Recognition of a Phage Tail Assembly Protein by a Helical Minibinder

The target was a phage tail assembly protein from Enterobacterales, or possibly one domain of it. Its binding site combined a helical surface, bearing both aromatic and charged side chains, with a loop near the C-terminus.

Target sequence: MATVINDLAFLDSLESSFTLNLIKPLSSVDGKETFNSLVIKEPCFSQIEQFYDEQSKNGNMSAMGLLISLLSDPFIPQNIIKSMNYRDYRKAEKYLLDFLRYPPSFGGTQ

The starting minibinder, 86 residues long, had the sequence: HRSSFSEFLDEDSERELEYNLNAVYFKFVRELRENGGRNAVERIEEALRRIERLLRDSGLSDEQIAEFVEFYRERMLEEYEELLAQ

The two are predicted to dock like this:
């Protein structure tokens, strides 16, 4: 019971979106658009499943790159996500990792 | 002891361990539910062996490993009990 309550409180604390101001702007494939920020949205269940499927096939970094691509607004293809400044990538990763935790309150203290 | 890995590992090692532990646990929950809880004891023990290996490969002591394995065992048993209550 206490564990379940802590899990719910943790999940309720998560923000539905995260605005990332890019250190290095991203360009579209054709070079005609430049993006100075992204809004990263919380994943739905099917997107979490896509993450774990990709992780099993191609490893952690490929899976997180895919997840960032799926959840970014504007949409950024995965191959362009790979060109992110590493600090920008780490910020997006930090936001999204909270949605990937199993169990959700892992690492918490009582 | 606290369950945070930050006391024992640098940031990069902790992140890598977290990714791998989350994957093992997710696979366990998904497979347990898909099979209606069949072979739960075997599934829990298999998942715990994989978790133990990940913790050991990250450099945790036997005492630390035992504490985390028991944490995961309790949580996996809760997953099974919740499934049975349905």
């Amino acid at each position: 019971m206490a564990t379940v309550i802590n899990d719910l409180a943790f999940l309720d604390s998560l923000e539905s979106s995260f605005t990332l101001n890019l250190i290095k702007p991203l360009s579209s494939v054709d070079g005609k658009e430049t993006f100075n920020s992204l809004v990263i949205k919380e994943p739905c269940f099917s997107q979490i499943e896509q993450f774990y499927d990709e992780q099993s096939k191609n490893g952690n970094m490929s899976a997180m790159g895919l997840l960032i691509s799926l959840l970014s607004d504007p949409f950024i293809p995965q191959n362009i996500i790979k060109s992110m400044n590493y600090r920008d990538y780490r910020k997006a990763e930090k936001y999204l990792l909270d949605f990937l935790r199993y169990p959700p309150s892992f690492g918490g203290t009582q | 002891h606290r369950s945070s890995f930050s006391e024992f590992l640098d940031e990069d090692s902790e992140r890598e361990l977290e990714y791998n532990l989350n994957a093992v646990y997710f696979k366990f929950v998904r497979e347990l539910r898909e099979n209606g809880g069949r072979n739960a004891v075997e599934r829990i023990e298999e998942a715990l062996r994989r978790i133990e290996r990940l913790l050991r490969d990250s450099g945790l002591s036997d005492e630390q490993i035992a504490e985390f394995v028991e944490f995961y065992r309790e949580r996996m048993l809760e997953e099974y009990e919740e499934l049975l209550a349905q």

The binder's first helix supplied most of the interface. Its Tyr19 lay among target Phe51, Asn60, Met64, Glu93 and Leu97, while its Ala23 and Phe26 rested against target Tyr52. The third helix met the target loop around Pro103 and Phe106. All structures and binding effects described here were computed and would need confirming by experiment. Each design was made from, and compared with, the best one so far, called the parent.

The binder with K27Y was predicted to be a stronger hit than the starting design. Lys27, on the first helix, had made no lasting contact, whereas the tyrosine lay against target Tyr52 and hydrogen-bonded to its backbone. A rigid ring with a polar tip probably suited this aromatic surface better than a flexible, charged chain. This design became the parent.

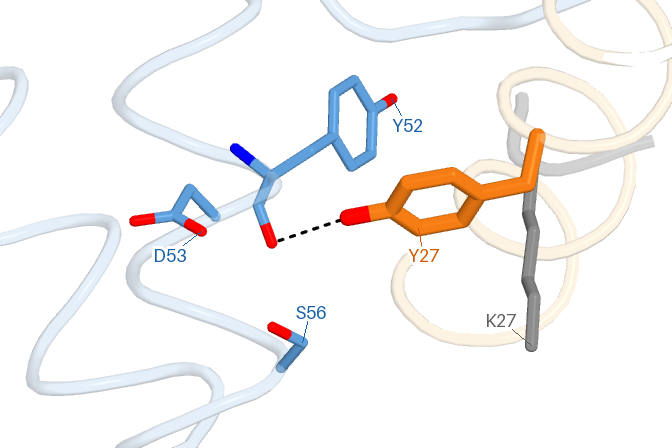
K27Y near target Tyr52, Asp53 and Ser56, with the old side chain in gray, the new one in orange and target residues in blue. Here and below, any dashes link polar atoms that lie close in one sampled model; some don't hold up in repeat predictions, and the text doesn't count them.

Introducing N22S and Y25V brought a steep decline in predicted binding. Binder Asn22 had touched target Arg101 and hydrogen-bonded to the backbone of Tyr102, while binder Tyr25 had covered target Tyr102 and Pro103. The variant could not be placed reliably, perhaps because both shorter side chains fell short of the loop.

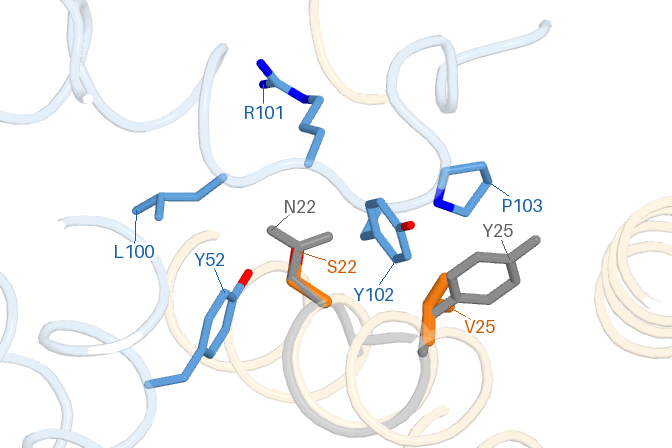
N22S and Y25V, overlaid on the parent's pose, with target Tyr52, Arg101, Tyr102 and Pro103.

Relative to the parent, N22S with R75Y was expected to bind far worse. Besides altering Asn22, it removed binder Arg75, which had paired with target Asp7, leaned on Pro103 and hydrogen-bonded to Ser105. No dependable complex emerged, and this design alone could not apportion the loss.

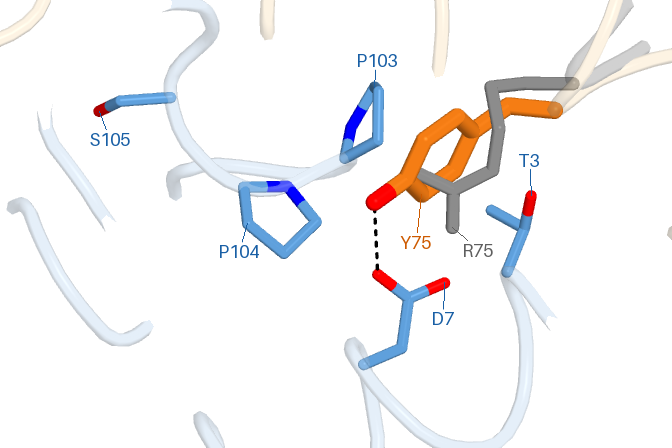
R75Y beside target Thr3, Asp7, Pro103 and Ser105.

The variant with F26P and F68Y, set against the parent, was modelled as a much weaker binder. Binder Phe26 had contacted target Tyr52 and Tyr102, and binder Phe68 had contacted target Phe106. The new arrangement was uncertain. Proline lacks the backbone hydrogen-bond donor that a helix needs, making it the likelier cause, though it was not tested alone.

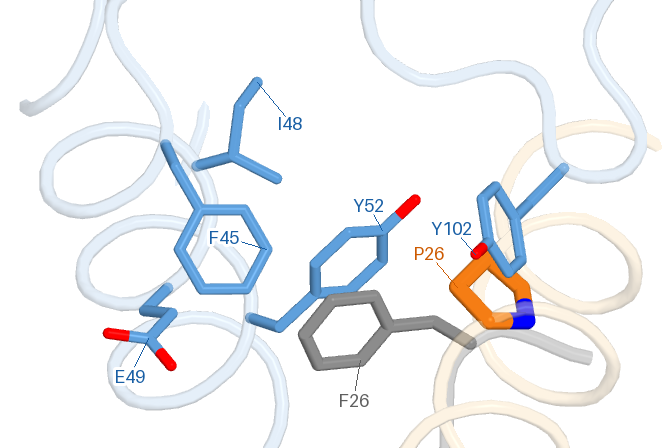
F26P, overlaid on the parent's pose, with target Phe45, Tyr52 and Tyr102.

The binder with E11D and N22S was a far weaker predicted hit than the parent. Binder Glu11 had formed a salt bridge with target Arg90, which the aspartate scarcely reached. Binder Ser22 only grazed the target loop, without asparagine's backbone hydrogen bond. Both replacements kept their polar character, so the trouble was probably length.

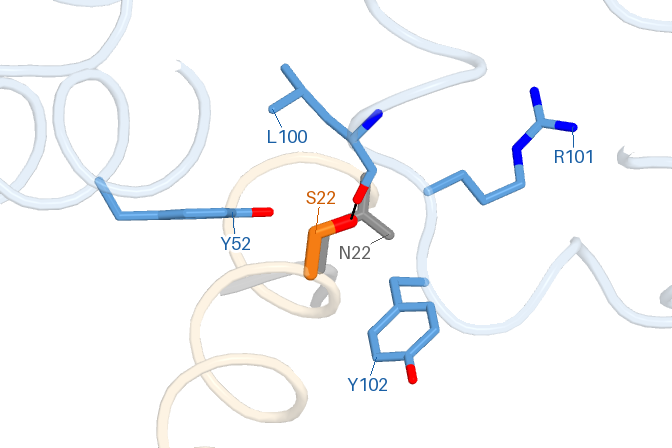
N22S among target Tyr52, Leu100, Arg101 and Tyr102.

Introducing R75Y alone produced no real shift in computed binding. The tyrosine exchanged the salt bridge to target Asp7 for a hydrogen bond and packing, and kept contact with Pro103, though not the bond to Ser105. This apparently even trade pointed to N22S as the main liability in their earlier pairing. The parent was retained.

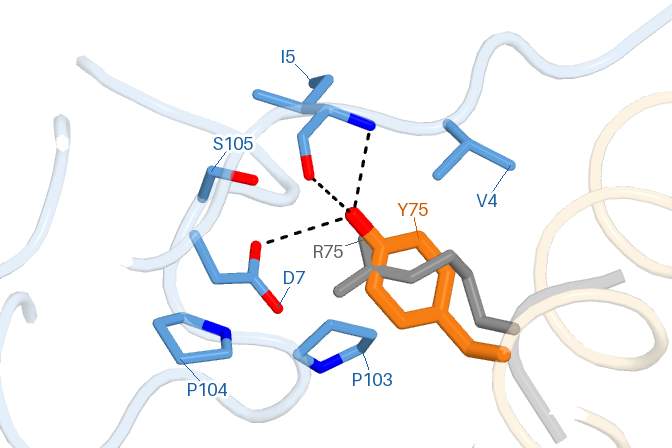
R75Y near target Val4, Asp7, Pro103 and Ser105.

Relative to the parent, L21M with F71M was expected to bind about the same, and it was not kept. Binder position 21 had no persistent target contact with either side chain. Binder Phe71 had touched target Pro103 and Phe106, and methionine held only Phe106, suggesting that a flexible hydrophobic chain could suffice there.

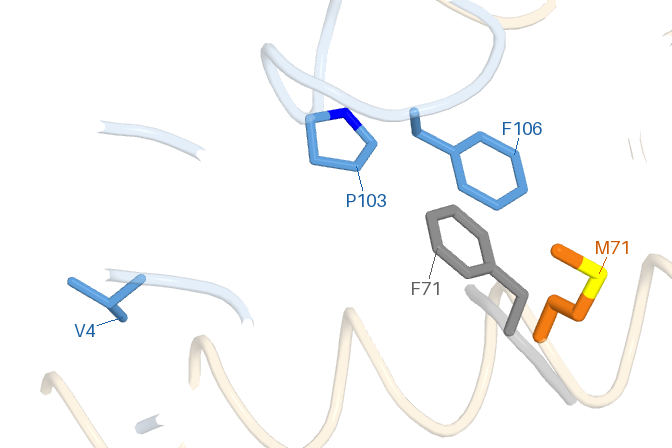
F71M beside target Val4, Pro103 and Phe106.

The variant with R15N and F26Y was computed to be a weaker binder than the parent. Binder Arg15 had sat near the like charge of target Arg90, whereas asparagine hydrogen-bonded to target Glu93. Binder Tyr26 preserved the packing against target Tyr52 and Tyr102. These seemingly harmless changes did not explain the decline.

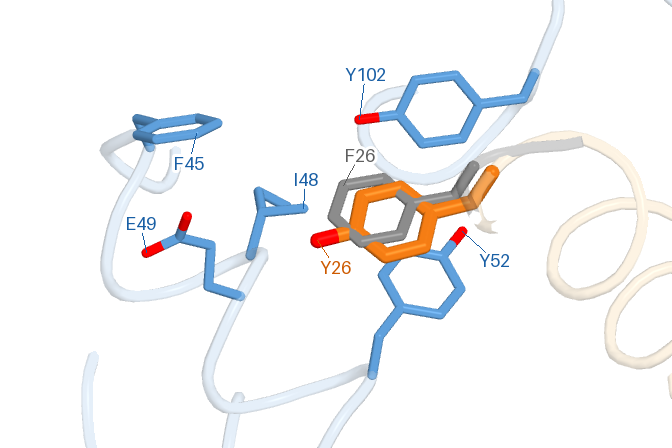
F26Y among target Phe45, Ile48, Glu49, Tyr52 and Tyr102.

The binder with F26Y and S58A was a stronger predicted hit and became the parent. Its Tyr26 lay against target Tyr52, where phenylalanine had also reached Tyr102, and position 58, on its second helix, made no steady contact before or after. The contacts left the gain unexplained. Alanine may have stabilized its helix, and R15N may have caused the preceding decline, but neither effect was isolated.

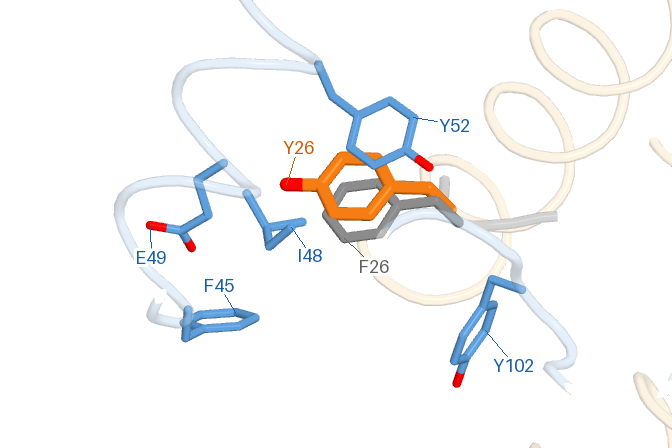
F26Y with target Glu49, Tyr52 and Tyr102 nearby.

Introducing A23G and F71M improved predicted binding, and both were carried forward. Binder Ala23 had pressed on target Tyr52, which glycine only brushed, and binder Met71 again held target Phe106 without Pro103. New hydrogen bonds joined binder Asn20 to target Asn60 and binder Tyr27 to target Asp53, although some packing was lost, including that of binder Phe5 on target Phe106. Removing a methyl group may have let the helix settle closer, but the credit belonged to the pair.

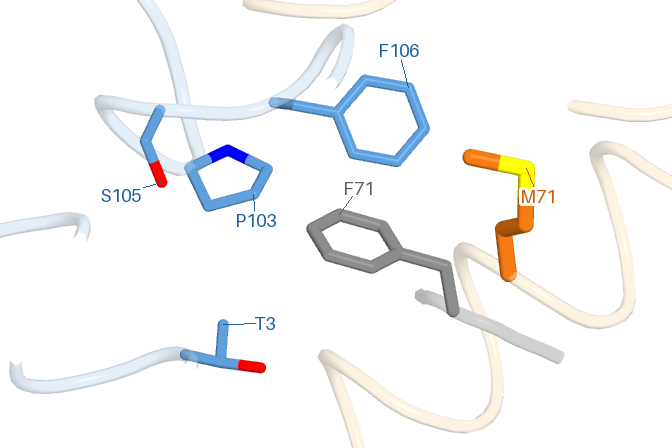
F71M near target Thr3, Pro103, Ser105 and Phe106.

Relative to this new parent, N22S alone was expected to bind worse. Serine still touched target Tyr52 but lost the contact with Arg101 and the hydrogen bond to the Tyr102 backbone. The isolated replacement supported the inference that asparagine's longer reach and amide group helped secure the loop.

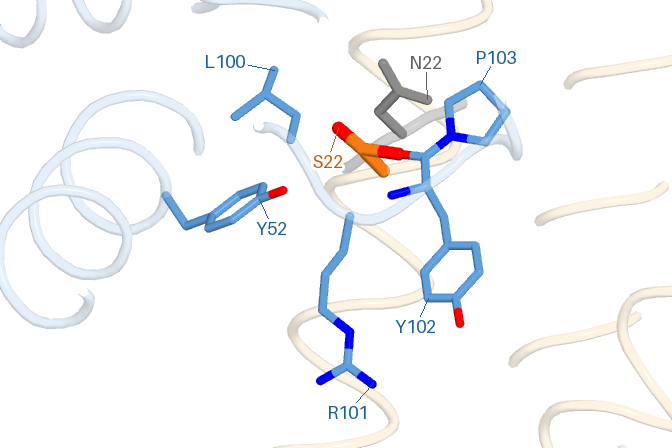
N22S beside target Tyr52, Arg101, Tyr102 and Pro103.

The E18L variant, set against the parent, was a much weaker binder in the model. Binder Glu18 had formed a salt bridge with target Arg101. Leucine packed against target Leu97 and Arg101, but the binder shifted and its Asn20 lost the bond to target Asn60. Added hydrophobic contact apparently could not substitute for the charge pair.

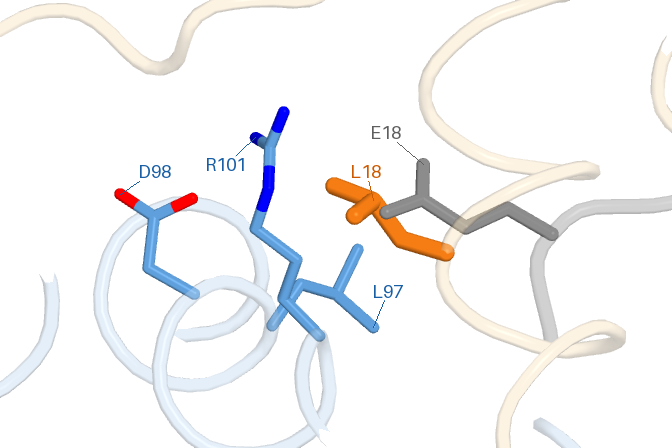
E18L near target Leu97, Asp98 and Arg101.

The binder with E42R was predicted to be a far weaker hit than the parent. Its Glu42, on the second helix, had no regular partner on the target, and the variant gave no trustworthy complex. Contacts offered no explanation, although the charge reversal might have disturbed the binder's own fold.

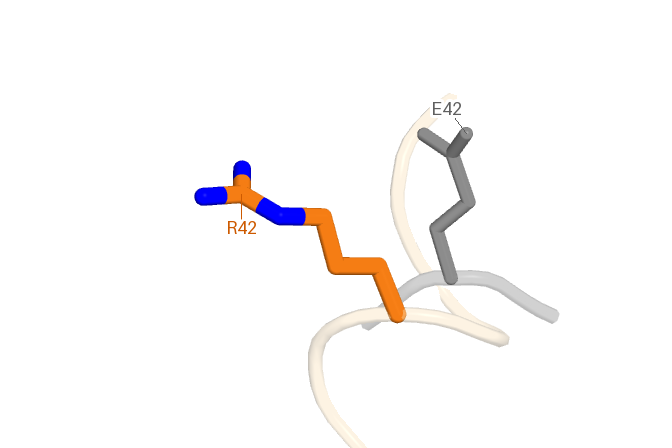
E42R, overlaid on the parent's pose, with no target residue close enough to draw.

Introducing S3Y and F5L caused a large decline in computed binding. In the binder's N-terminal loop, Ser3 had skimmed target Gly107 and Phe5 had no stable contact in this parent. Tyrosine found no partner, while leucine reached target Thr109. The binder moved, losing hydrogen bonds to target Gln55 and Asn60, which may have outweighed the contacts it gained.

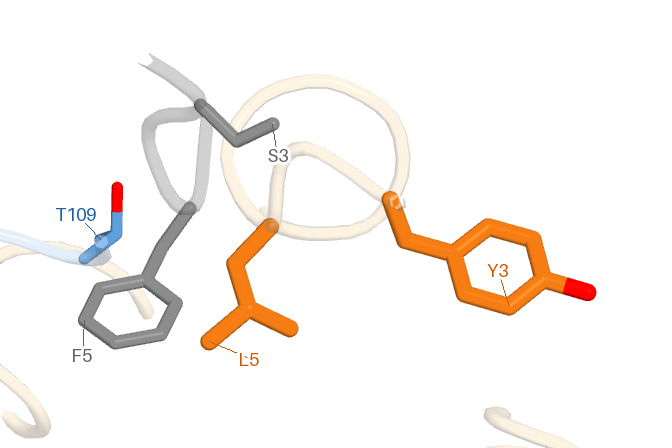
S3Y and F5L with target Thr109.

Relative to the parent, E16K was expected to bind far worse. Binder Glu16 had hydrogen-bonded to target Asn60, and no convincing placement was found with lysine. A carboxylate can accept a hydrogen bond from an amide whereas an ammonium group cannot, which, along with the reversed charge, plausibly accounted for the loss.

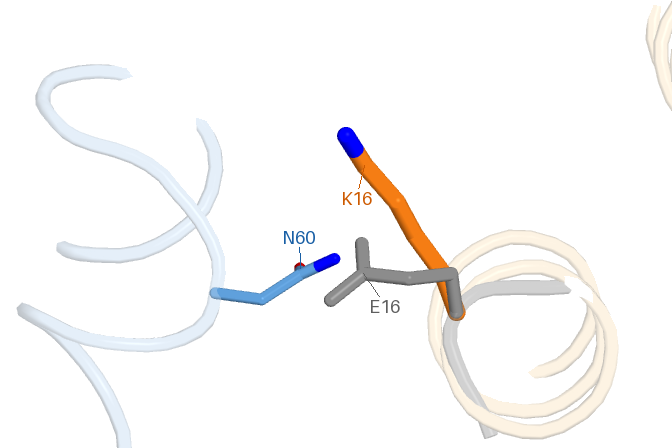
E16K, overlaid on the parent's pose, with target Asn60.

The variant with R75N and E78R was a weaker predicted binder than the parent. Binder Arg75 had paired with target Asp7 and touched Thr3, Pro103 and Phe106, of which asparagine kept only Pro103. Binder Arg78 still touched target Thr3 but lacked glutamate's hydrogen bond to it. A new salt bridge from binder Asp12 to target Arg90 apparently did not compensate.

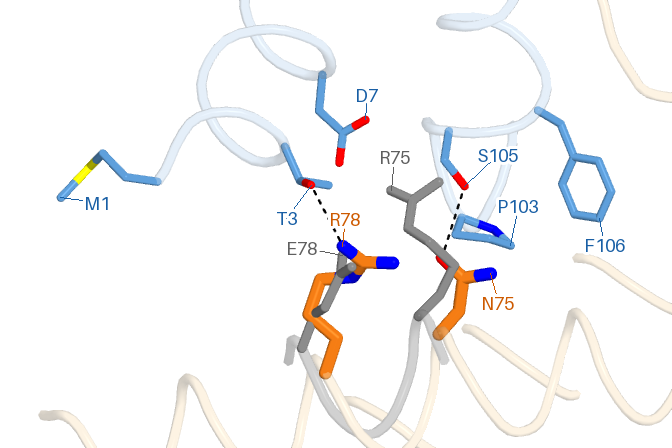
R75N and E78R near target Thr3, Asp7, Pro103 and Phe106.

The binder with N22S and R75Y, now built on the current parent, was computed to be a far weaker hit. Its Ser22 bonded to the backbone of target Leu100 instead of Tyr102, its Tyr75 replaced the salt bridge to target Asp7 with a hydrogen bond, and its Glu78 lost hold of target Thr3. The decline exceeded that of N22S alone, suggesting that tolerance of Tyr75 depended on the surrounding interface.

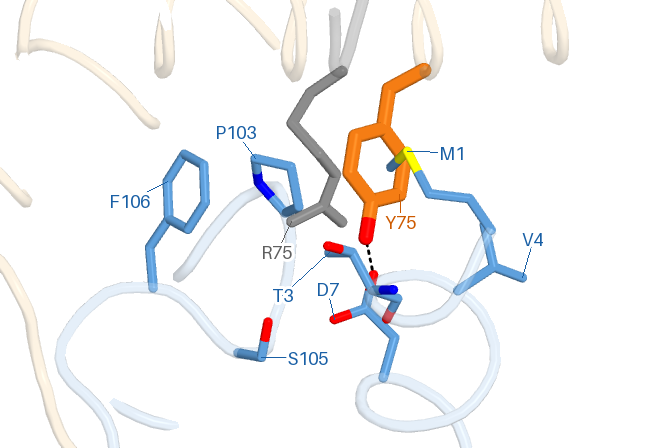
R75Y among target Thr3, Asp7, Pro103 and Phe106.

The best design overall therefore carried A23G, F26Y, K27Y, S58A and F71M. It was predicted to bind far better than the starting design, with a confidently modelled interface.

Its sequence was: HRSSFSEFLDEDSERELEYNLNGVYYYFVRELRENGGRNAVERIEEALRRIERLLRDAGLSDEQIAEFVEMYRERMLEEYEELLAQ

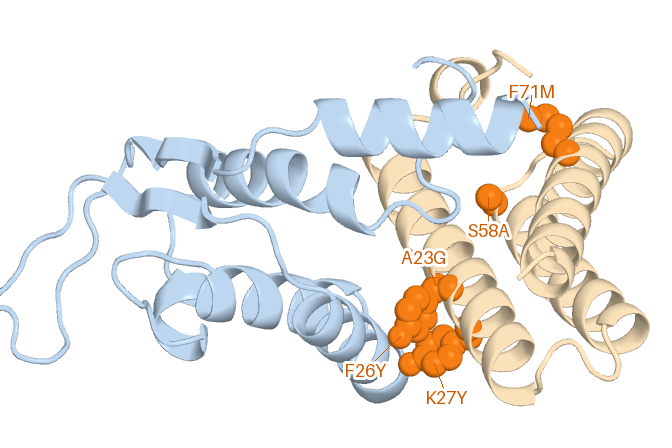
The whole final complex, with the target in pale blue, the binder in pale orange and side chains that differ from the start as orange spheres.

The predictions favored a first helix with an aromatic face: binder Tyr19 among target Phe51, Met64 and Leu97, and binder Tyr25, Tyr26 and Tyr27 across target Tyr52, Tyr102 and Pro103. Only Tyr27 was shown to help as a single replacement, while Gly23 with Met71, and Tyr26 with Ala58, were favored as pairs. Around that face, the models preferred polar groups of suitable length and charge, with binder Glu16 and Asn20 at target Asn60, binder Glu18 at target Arg101, and binder Asn22 at the target Tyr102 backbone. On the third helix, they favored a hydrophobic residue at position 71 for target Phe106 and a long side chain at 75, most dependably arginine, for target Asp7. They disfavored shortening binder Asn22, giving up the acidic side chains at 16 or 18, and reversing the charge at 42. On the evidence of paired replacements, proline in the first helix and changes to the binder's N-terminal loop were also best avoided.